# Fitting a minibinder to a ferritin-like surface

How do you grip a surface with so few large hydrophobic side chains? This site, on a bacterial ferritin-like domain-containing protein, is mostly helical, with a loop alongside. Glycines leave stretches of backbone exposed among polar and charged residues, so a binder must match both shape and charge while competing with water.

The target sequence: MAKLASLDDLLVNELQEIYHAEGQIVGALPRMVKAASHADLQRAFGTHLKETEGHVARLEQVFQLLGIPAKAKQCDGMAGLLEEGRKLMETDAEPSVMDAALIAAAQKVEHYEIASYGCLCTYAEMLGHDDVHELLGETLDEEEMADQKLTAVAESVINGEAADAGAEEEVDEEDVDEEIEEEASR

The starting minibinder, 70 residues long: QSFMLRVIKRAKEMIKSSEFGDLYEDYDIAEIAFNIWHAYSEKYPDEPDGFLNNPEKSRKKIYEYLKELQ

Predicted starting complex, target first:
């Protein structure tokens, strides 16, 4: 890693890492949409794909404002989070349980981005890059809203369905036994 | 419009047209496309536009990456 001698160096380094991270998320979201079963979750991921594509473009505007090339730098933190999500999607699970797990994985990604953009906003403000600060703030707000949407989907619909999957399976076995007894008494 | 998105789109098209195109579902290709471009940009750090502007280098990098995944 090159020397970070100034806050300007840190801002650029972190912008390059989050640019790589956003590209990784653009790459990963299509599979997450496919893996999701609940329509609200599929819609949340599909909407967030479009938002993330906007974040990539907005970062390119940020690089232009700073007069530097839009260069990606490997973001190992995001790569690790997305690798965990990939392994999860390869796991055999009930659809509602998979949806709950996808939400958890997605919220880890969102919180990584919220922390990252929060720091970037602070650096840009301290350095007097007001236009850059405004653009980064727009993305931070969008990531916070995406996280809130995922929480709402999880709490109102999907986690309840995941918890019921085990109970429904048990009830189904009891229903079959009762149905067999009723047929025999007929 | 976005440079990275144009690169990802071009890489997806080239993967689909390659001898490996039938091996991957469309939703997997997006991630593979990004990874190939990043690997290209690490090898040619002074030529970020080269992925779009040099289809022979790009096709070669795609082949190399997909071959290693086998």

All structures and binding effects here are computed predictions, with nothing measured. Each mutant is built from and compared with the incumbent, the best design so far, and its substitutions carry forward only if it takes over. Residues belong to the binder unless marked as the target's.

## 1. Met4Gln and Ile8Phe

Does this pair gain affinity? No, predicted affinity falls sharply. Met4 normally rests against target Tyr19, Gly23 and Val56, while Ile8 grazes target Val26. The mutant cannot be placed reliably. Polar glutamine may suit that hydrophobic patch poorly, though the bulkier Phe8 could also contribute.

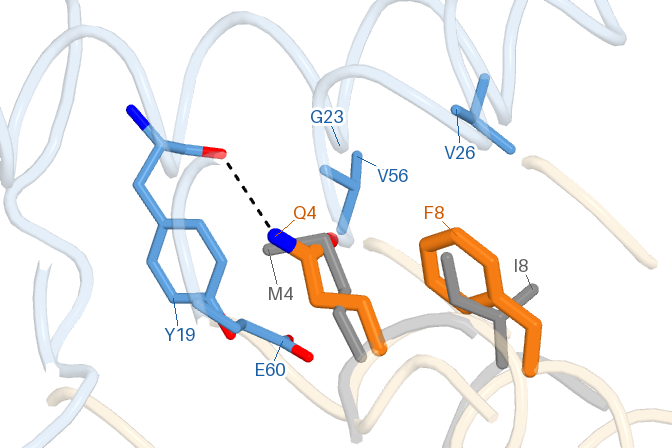
Met4Gln and Ile8Phe, with old side chains gray and new ones orange, beside target Tyr19, Gly23, Val26 and Val56 in blue. Dashes in these pictures mark polar contacts in a single prediction; a bond that most other predictions lack is treated as absent in the text.

## 2. Ser2Gly and Glu31Tyr

How do these substitutions affect the bound state? It is predicted to be greatly destabilised, with no dependable binding geometry. Ser2 hydrogen-bonds to target Glu60, and Glu31 lies against target Gly27. Glycine may loosen the first contact, and tyrosine may crowd the second.

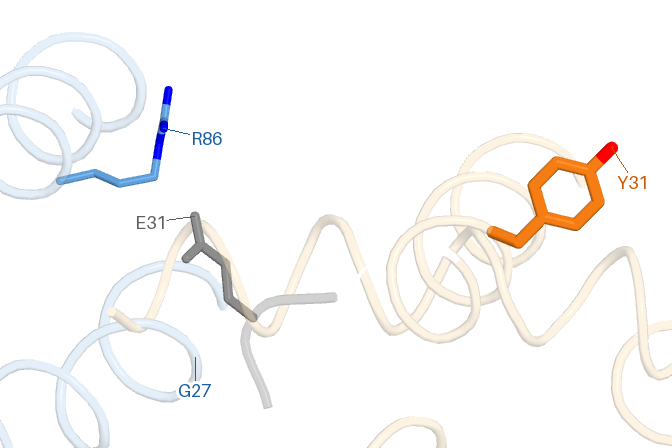
Glu31Tyr laid onto the incumbent's pose, near target Gly27 and Arg86.

## 3. Tyr27Val, Ala30Thr, Phe34Ser and His38Leu

Does this set improve or worsen binding? It worsens predicted binding. Val27 loses tyrosine's reach to target Lys34, and Thr30 only skims the surface. Ser34 trades aromatic packing for a hydrogen bond to the target's Gly23 backbone, while Leu38 touches target His20 without hydrogen-bonding. New polar contacts from Glu25 and Ser41 apparently cannot compensate.

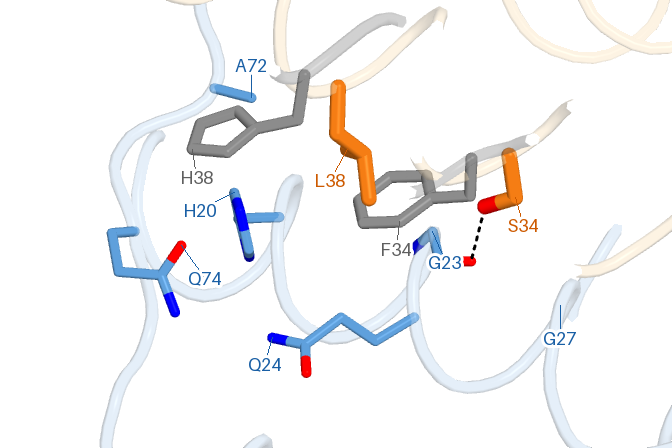
His38Leu and Phe34Ser beside target His20, Gly23 and Gln24.

## 4. Ile8Met and Phe34His

Is binding impaired by this pair? Yes, modelled binding is weaker. Met8 remains peripheral, and His34 keeps phenylalanine's contacts with target His20, Gly23 and Gln24. The more polar ring may pack less favourably, but Asp28 also loses its salt bridge to target Arg31.

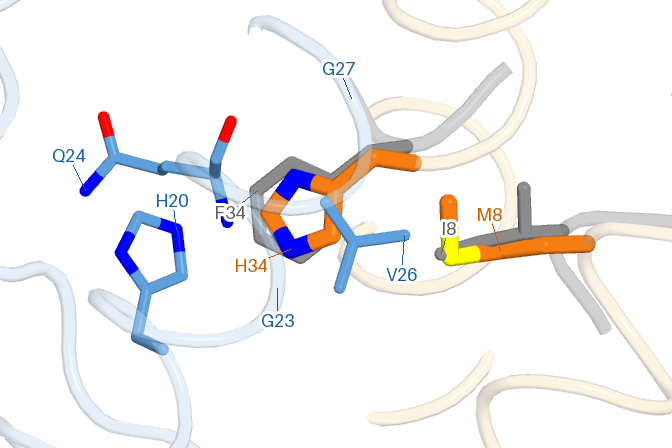
Phe34His and Ile8Met with target His20, Gly23, Gln24 and Val26.

## 5. Phe34Tyr and Glu42Arg

Do these substitutions raise affinity? No, computed affinity drops steeply. Tyr34 hydrogen-bonds to target His20 where phenylalanine packs against it, and position 42 makes no lasting contact either way. The hydroxyl or the charge reversal may be costly, but the contacts hardly explain so large a loss.

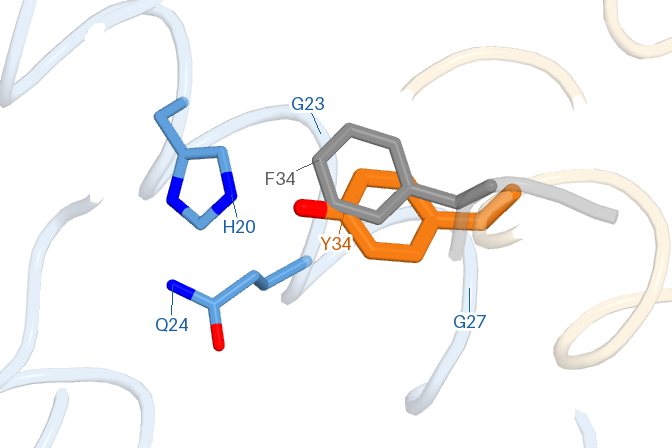
Phe34Tyr among target His20, Gly23, Gln24 and Gly27.

## 6. Leu5Trp and Tyr27Ser

What happens to the bound state with this pair? It is strongly destabilised in the prediction, and no clear pose emerges. Serine is probably too short to replace a ring spanning target Pro30, Arg31 and Lys34. Tryptophan also adds bulk where Leu5 meets target Glu53.

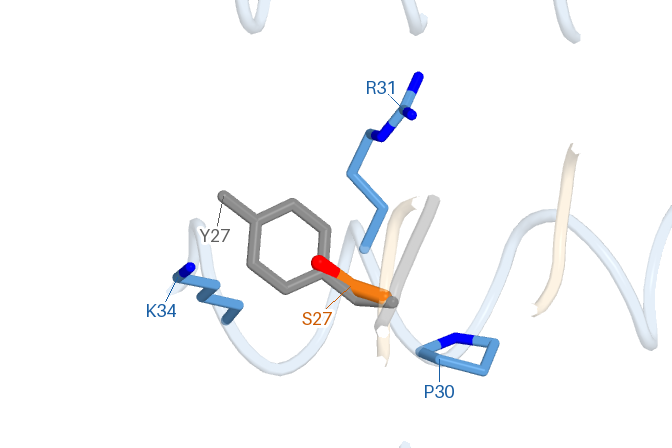
Tyr27Ser opposite target Pro30, Arg31 and Lys34.

## 7. Met4Leu and Phe34Ser

Is binding better or worse with these two? The prediction is worse. Leu4 keeps methionine's partners, whereas Ser34 again exchanges ring packing for a hydrogen bond to the target's Gly23 backbone. That points to the missing ring, although neither substitution is tested alone.

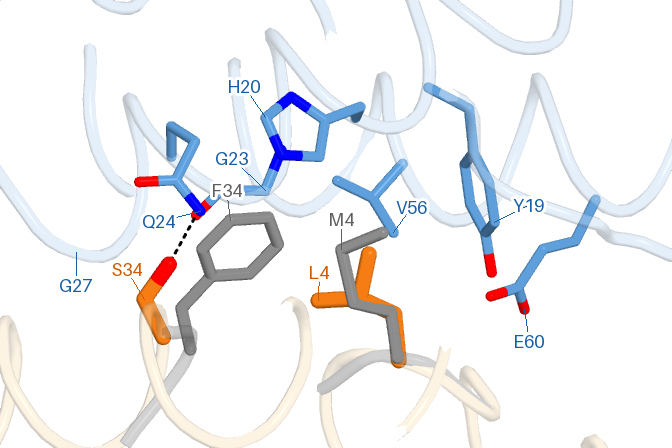
Met4Leu and Phe34Ser with target Tyr19, His20, Gly23 and Val56.

## 8. Phe3Leu, Asp28Leu, Glu31Lys and Phe34Tyr

Does this combination impair binding? Yes, predicted binding suffers severely, and the binder's placement becomes uncertain. Leu28 cannot keep aspartate's salt bridge to target Arg31, and Lys31 brings positive charge near that arginine. Tyr34 may add to the cost, as may Leu3, although Phe3 binds target Glu60 through its backbone.

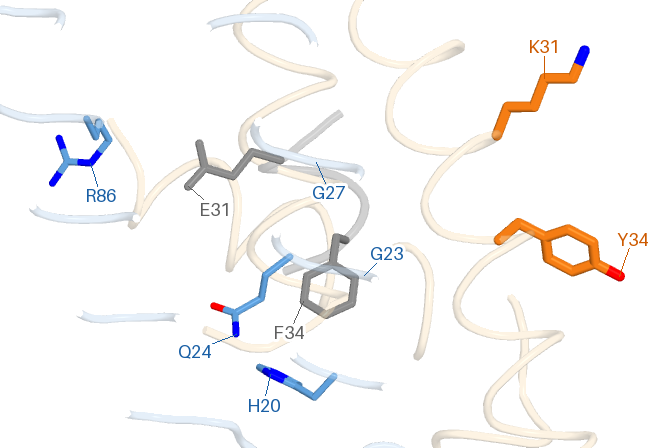
Phe34Tyr and Glu31Lys overlaid on the incumbent's pose, with target His20, Gly27 and Arg86.

## 9. Ser2Arg and Ile8Leu

Is there an affinity gain from this pair? No, a large loss is expected, with no convincing pose. Little Ser2 fits against target Ala57 while bonding to target Glu60, an arrangement arginine may be too long to copy. The effect of Leu8, at the interface's edge, cannot be separated out.

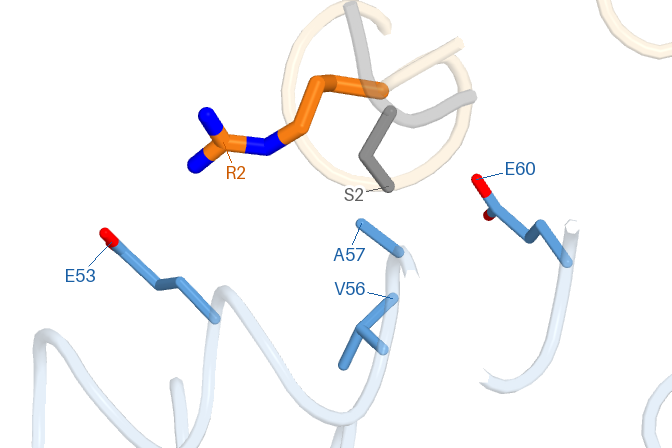
Ser2Arg near target Glu53, Ala57 and Glu60.

## 10. Ala30Ser, His38Phe, Glu42Gln and Lys60Glu

How does the bound state respond to this set? It is predicted to be stabilised, and this mutant becomes the incumbent. Phe38 gives up histidine's hydrogen bond but still packs against target His20, and now reaches the target loop at Ala72, Lys73 and Gln74. Gln42 adds a hydrogen bond to the target's Ala72 backbone.

Ser30 keeps alanine's contacts with target Gly27 and Pro30, and binder position 60 stays out of contact. Broader packing by the nonpolar ring is a plausible explanation, but all four substitutions arrive, and carry forward, together.

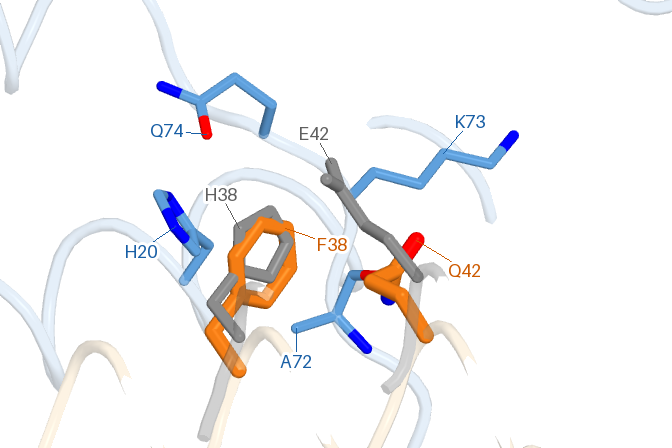
His38Phe and Glu42Gln beside target His20, Ala72, Lys73 and Gln74.

## 11. Met4Glu, Tyr27Trp, Ser30Asn and Glu31Trp

Does affinity rise with these four? No, predicted affinity is much lower. Glu4 brings a negative charge close to target Glu60. Trp31 gains packing but forfeits the salt bridges that the incumbent's Glu31 makes to target Arg31 and Arg86. Positions 27 and 30 keep their partners, making electrostatics the likelier problem.

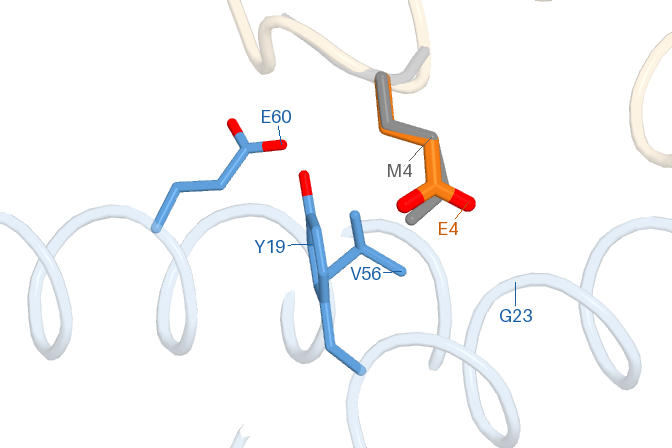
Met4Glu with target Tyr19, Gly23, Val56 and Glu60.

## 12. Asp28Glu and Gln42Leu

Is binding impaired by these substitutions? Not at all; it is predicted to be enhanced, and both pass into the new incumbent. The contacts do not explain why. Glu28 merely brushes target Arg31 in place of a salt bridge, Leu42 drops the hydrogen bond to target Ala72, and Ser30 loses its packing with target Pro30.

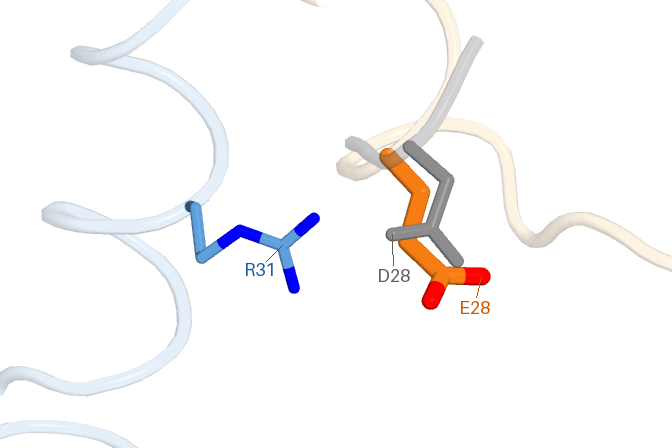
Asp28Glu beside target Arg31.

## 13. Ser2Tyr, Tyr27Arg, Glu28Asp and Glu31Ala

Is this a gain-of-affinity combination? No, computed affinity plunges, leaving no trustworthy pose. Ala31 cannot form salt bridges to the target's arginines, and Arg27 adds positive charge to an already basic patch. Tyr2 may also crowd serine's spot, while Asp28 simply restores the starting residue.

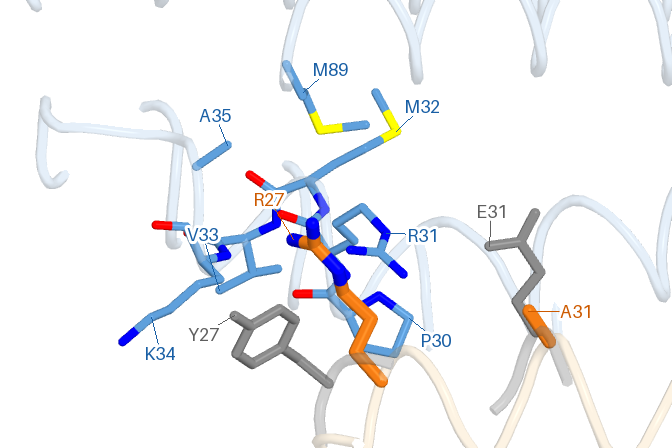
Glu31Ala and Tyr27Arg laid onto the incumbent's pose, near target Pro30, Arg31 and Lys34.

## 14. Met4Leu and Ser41Asn

What is this pair's impact on the bound state? The modelled complex is destabilised. Asn41 adds hydrogen bonds to the target backbone at Ala70 and Ala72, but Leu4 loses contact with target Gly23. Flexible, unbranched methionine may fit better, or the new bonds may not repay the cost of shedding water.

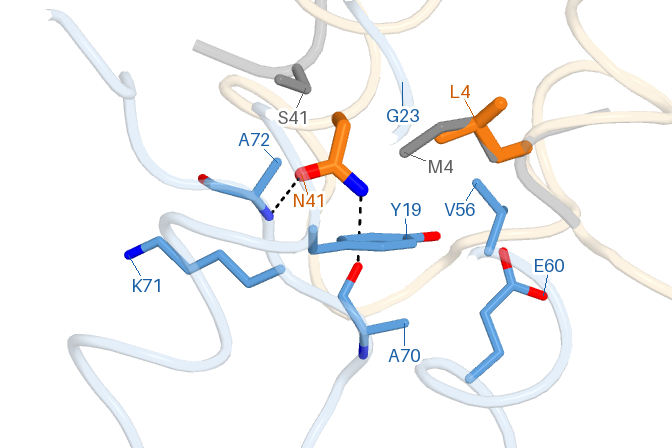
Met4Leu and Ser41Asn with target Tyr19, Gly23, Val56, Ala70 and Ala72.

## 15. Phe3Val, Glu31Arg, Phe34Leu and Phe38Tyr

Do these changes help or hurt binding? They hurt predicted binding badly. Arg31 loses glutamate's contacts, plausibly repelled by the target's arginines. Leu34 no longer reaches target His20, and Tyr27 slips off target Pro30 and Lys34. Val3 keeps its backbone bond, Tyr38 adds one to the target's Gln74 backbone, and Leu5 and Trp37 gain packing, apparently without making up the difference.

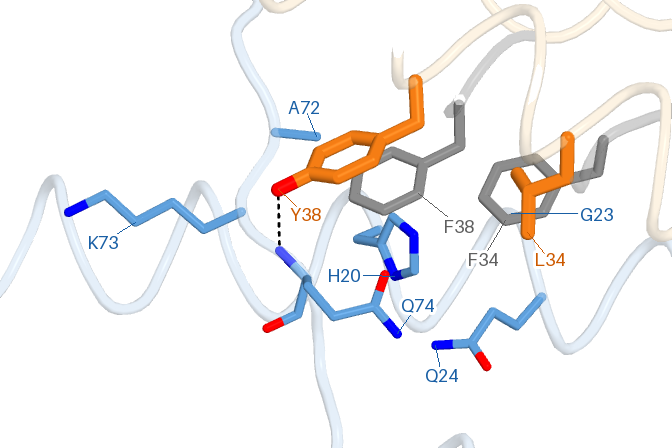
Phe38Tyr and Phe34Leu beside target His20, Gly23, Gln24 and Gln74.

## 16. Ser2Glu and Tyr27Lys

Does binding suffer with this pair? Yes, it is predicted to be far weaker, with no settled pose. Both substitutions could introduce repulsion: Glu2 replaces the serine bonded to target Glu60, and Lys27 replaces the ring lying against target Arg31 and Lys34.

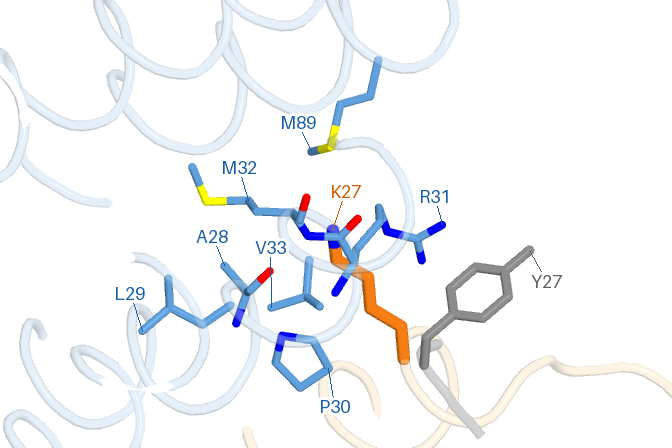
Tyr27Lys overlaid on the incumbent's pose, near target Pro30 and Arg31.

## 17. Leu5Arg, Glu31Leu, Phe34Asp and Phe38Tyr

Does this set increase affinity? No, expected affinity falls heavily, and the complex cannot be modelled with confidence. Leu31 removes the partner of the target's arginines, and Asp34 puts a charge where a ring covers target Gly23. Either could be responsible, as could the changes to packing residues Leu5 and Phe38.

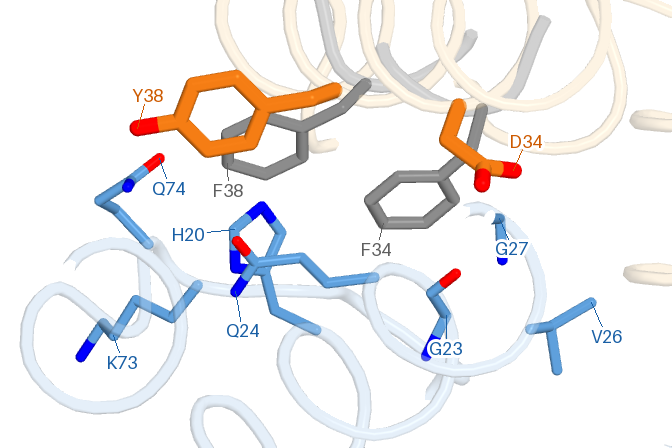
Phe38Tyr and Phe34Asp laid onto the incumbent's pose, with target His20, Gly23, Gln24 and Gln74.

## 18. Tyr27Arg and Phe34Val

How does the bound state fare with these two? It is predicted to be much less stable. Arg27 keeps tyrosine's partners but sits close to the like charge of target Lys34. Val34 touches target Gly27 instead of phenylalanine's usual patch. Although Phe38 gains a contact, Ser30, Glu31 and Trp37 lose packing, suggesting a poorly seated helix.

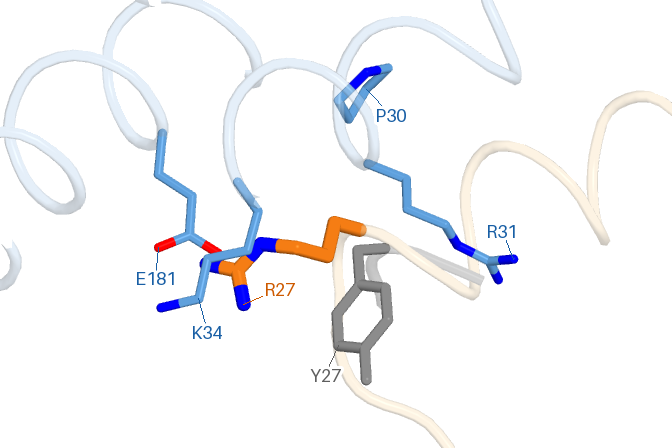
Tyr27Arg opposite target Pro30, Arg31 and Lys34.

## What this target wants

The best design is mutant 12, which carries Asp28Glu, Ala30Ser, His38Phe, Glu42Leu and Lys60Glu and is predicted to bind far better than the start.

Its sequence: QSFMLRVIKRAKEMIKSSEFGDLYEDYEISEIAFNIWFAYSLKYPDEPDGFLNNPEKSREKIYEYLKELQ

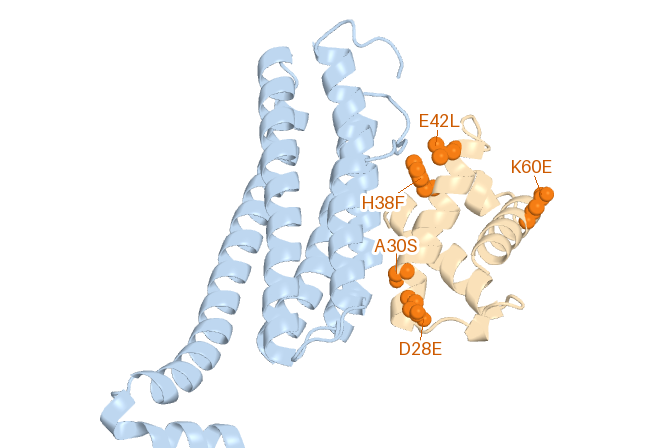
The final complex, with the target pale blue, the binder pale orange and side chains that differ from the start as orange spheres.

Because every mutant combines substitutions, preferences at single positions are inferences. Around the start of the binder's first helix, the predictions favour a small hydrogen-bonding Ser2, which joins the backbone of Phe3 and Met4 in holding target Glu60. They also favour flexible, hydrophobic Met4 against target Tyr19, Gly23 and Val56, with Leu5 against target Glu53.

Along the second helix, they favour aromatic packing and a well-placed acid. Tyr27 covers target Pro30, Arg31 and Lys34; Phe34 covers target His20, Gly23 and Gln24; and Trp37 and Phe38 meet the target loop around Ala72. Small Ser30 sits against target Gly27, while Glu31 pairs with target Arg31 and Arg86.

The predictions argue against acids at binder positions 2 and 4, positive charges at 27 and 31, and smaller or more polar replacements for Phe34. On this surface, they tend to favour keeping rings packed and charges compatible over collecting extra hydrogen bonds.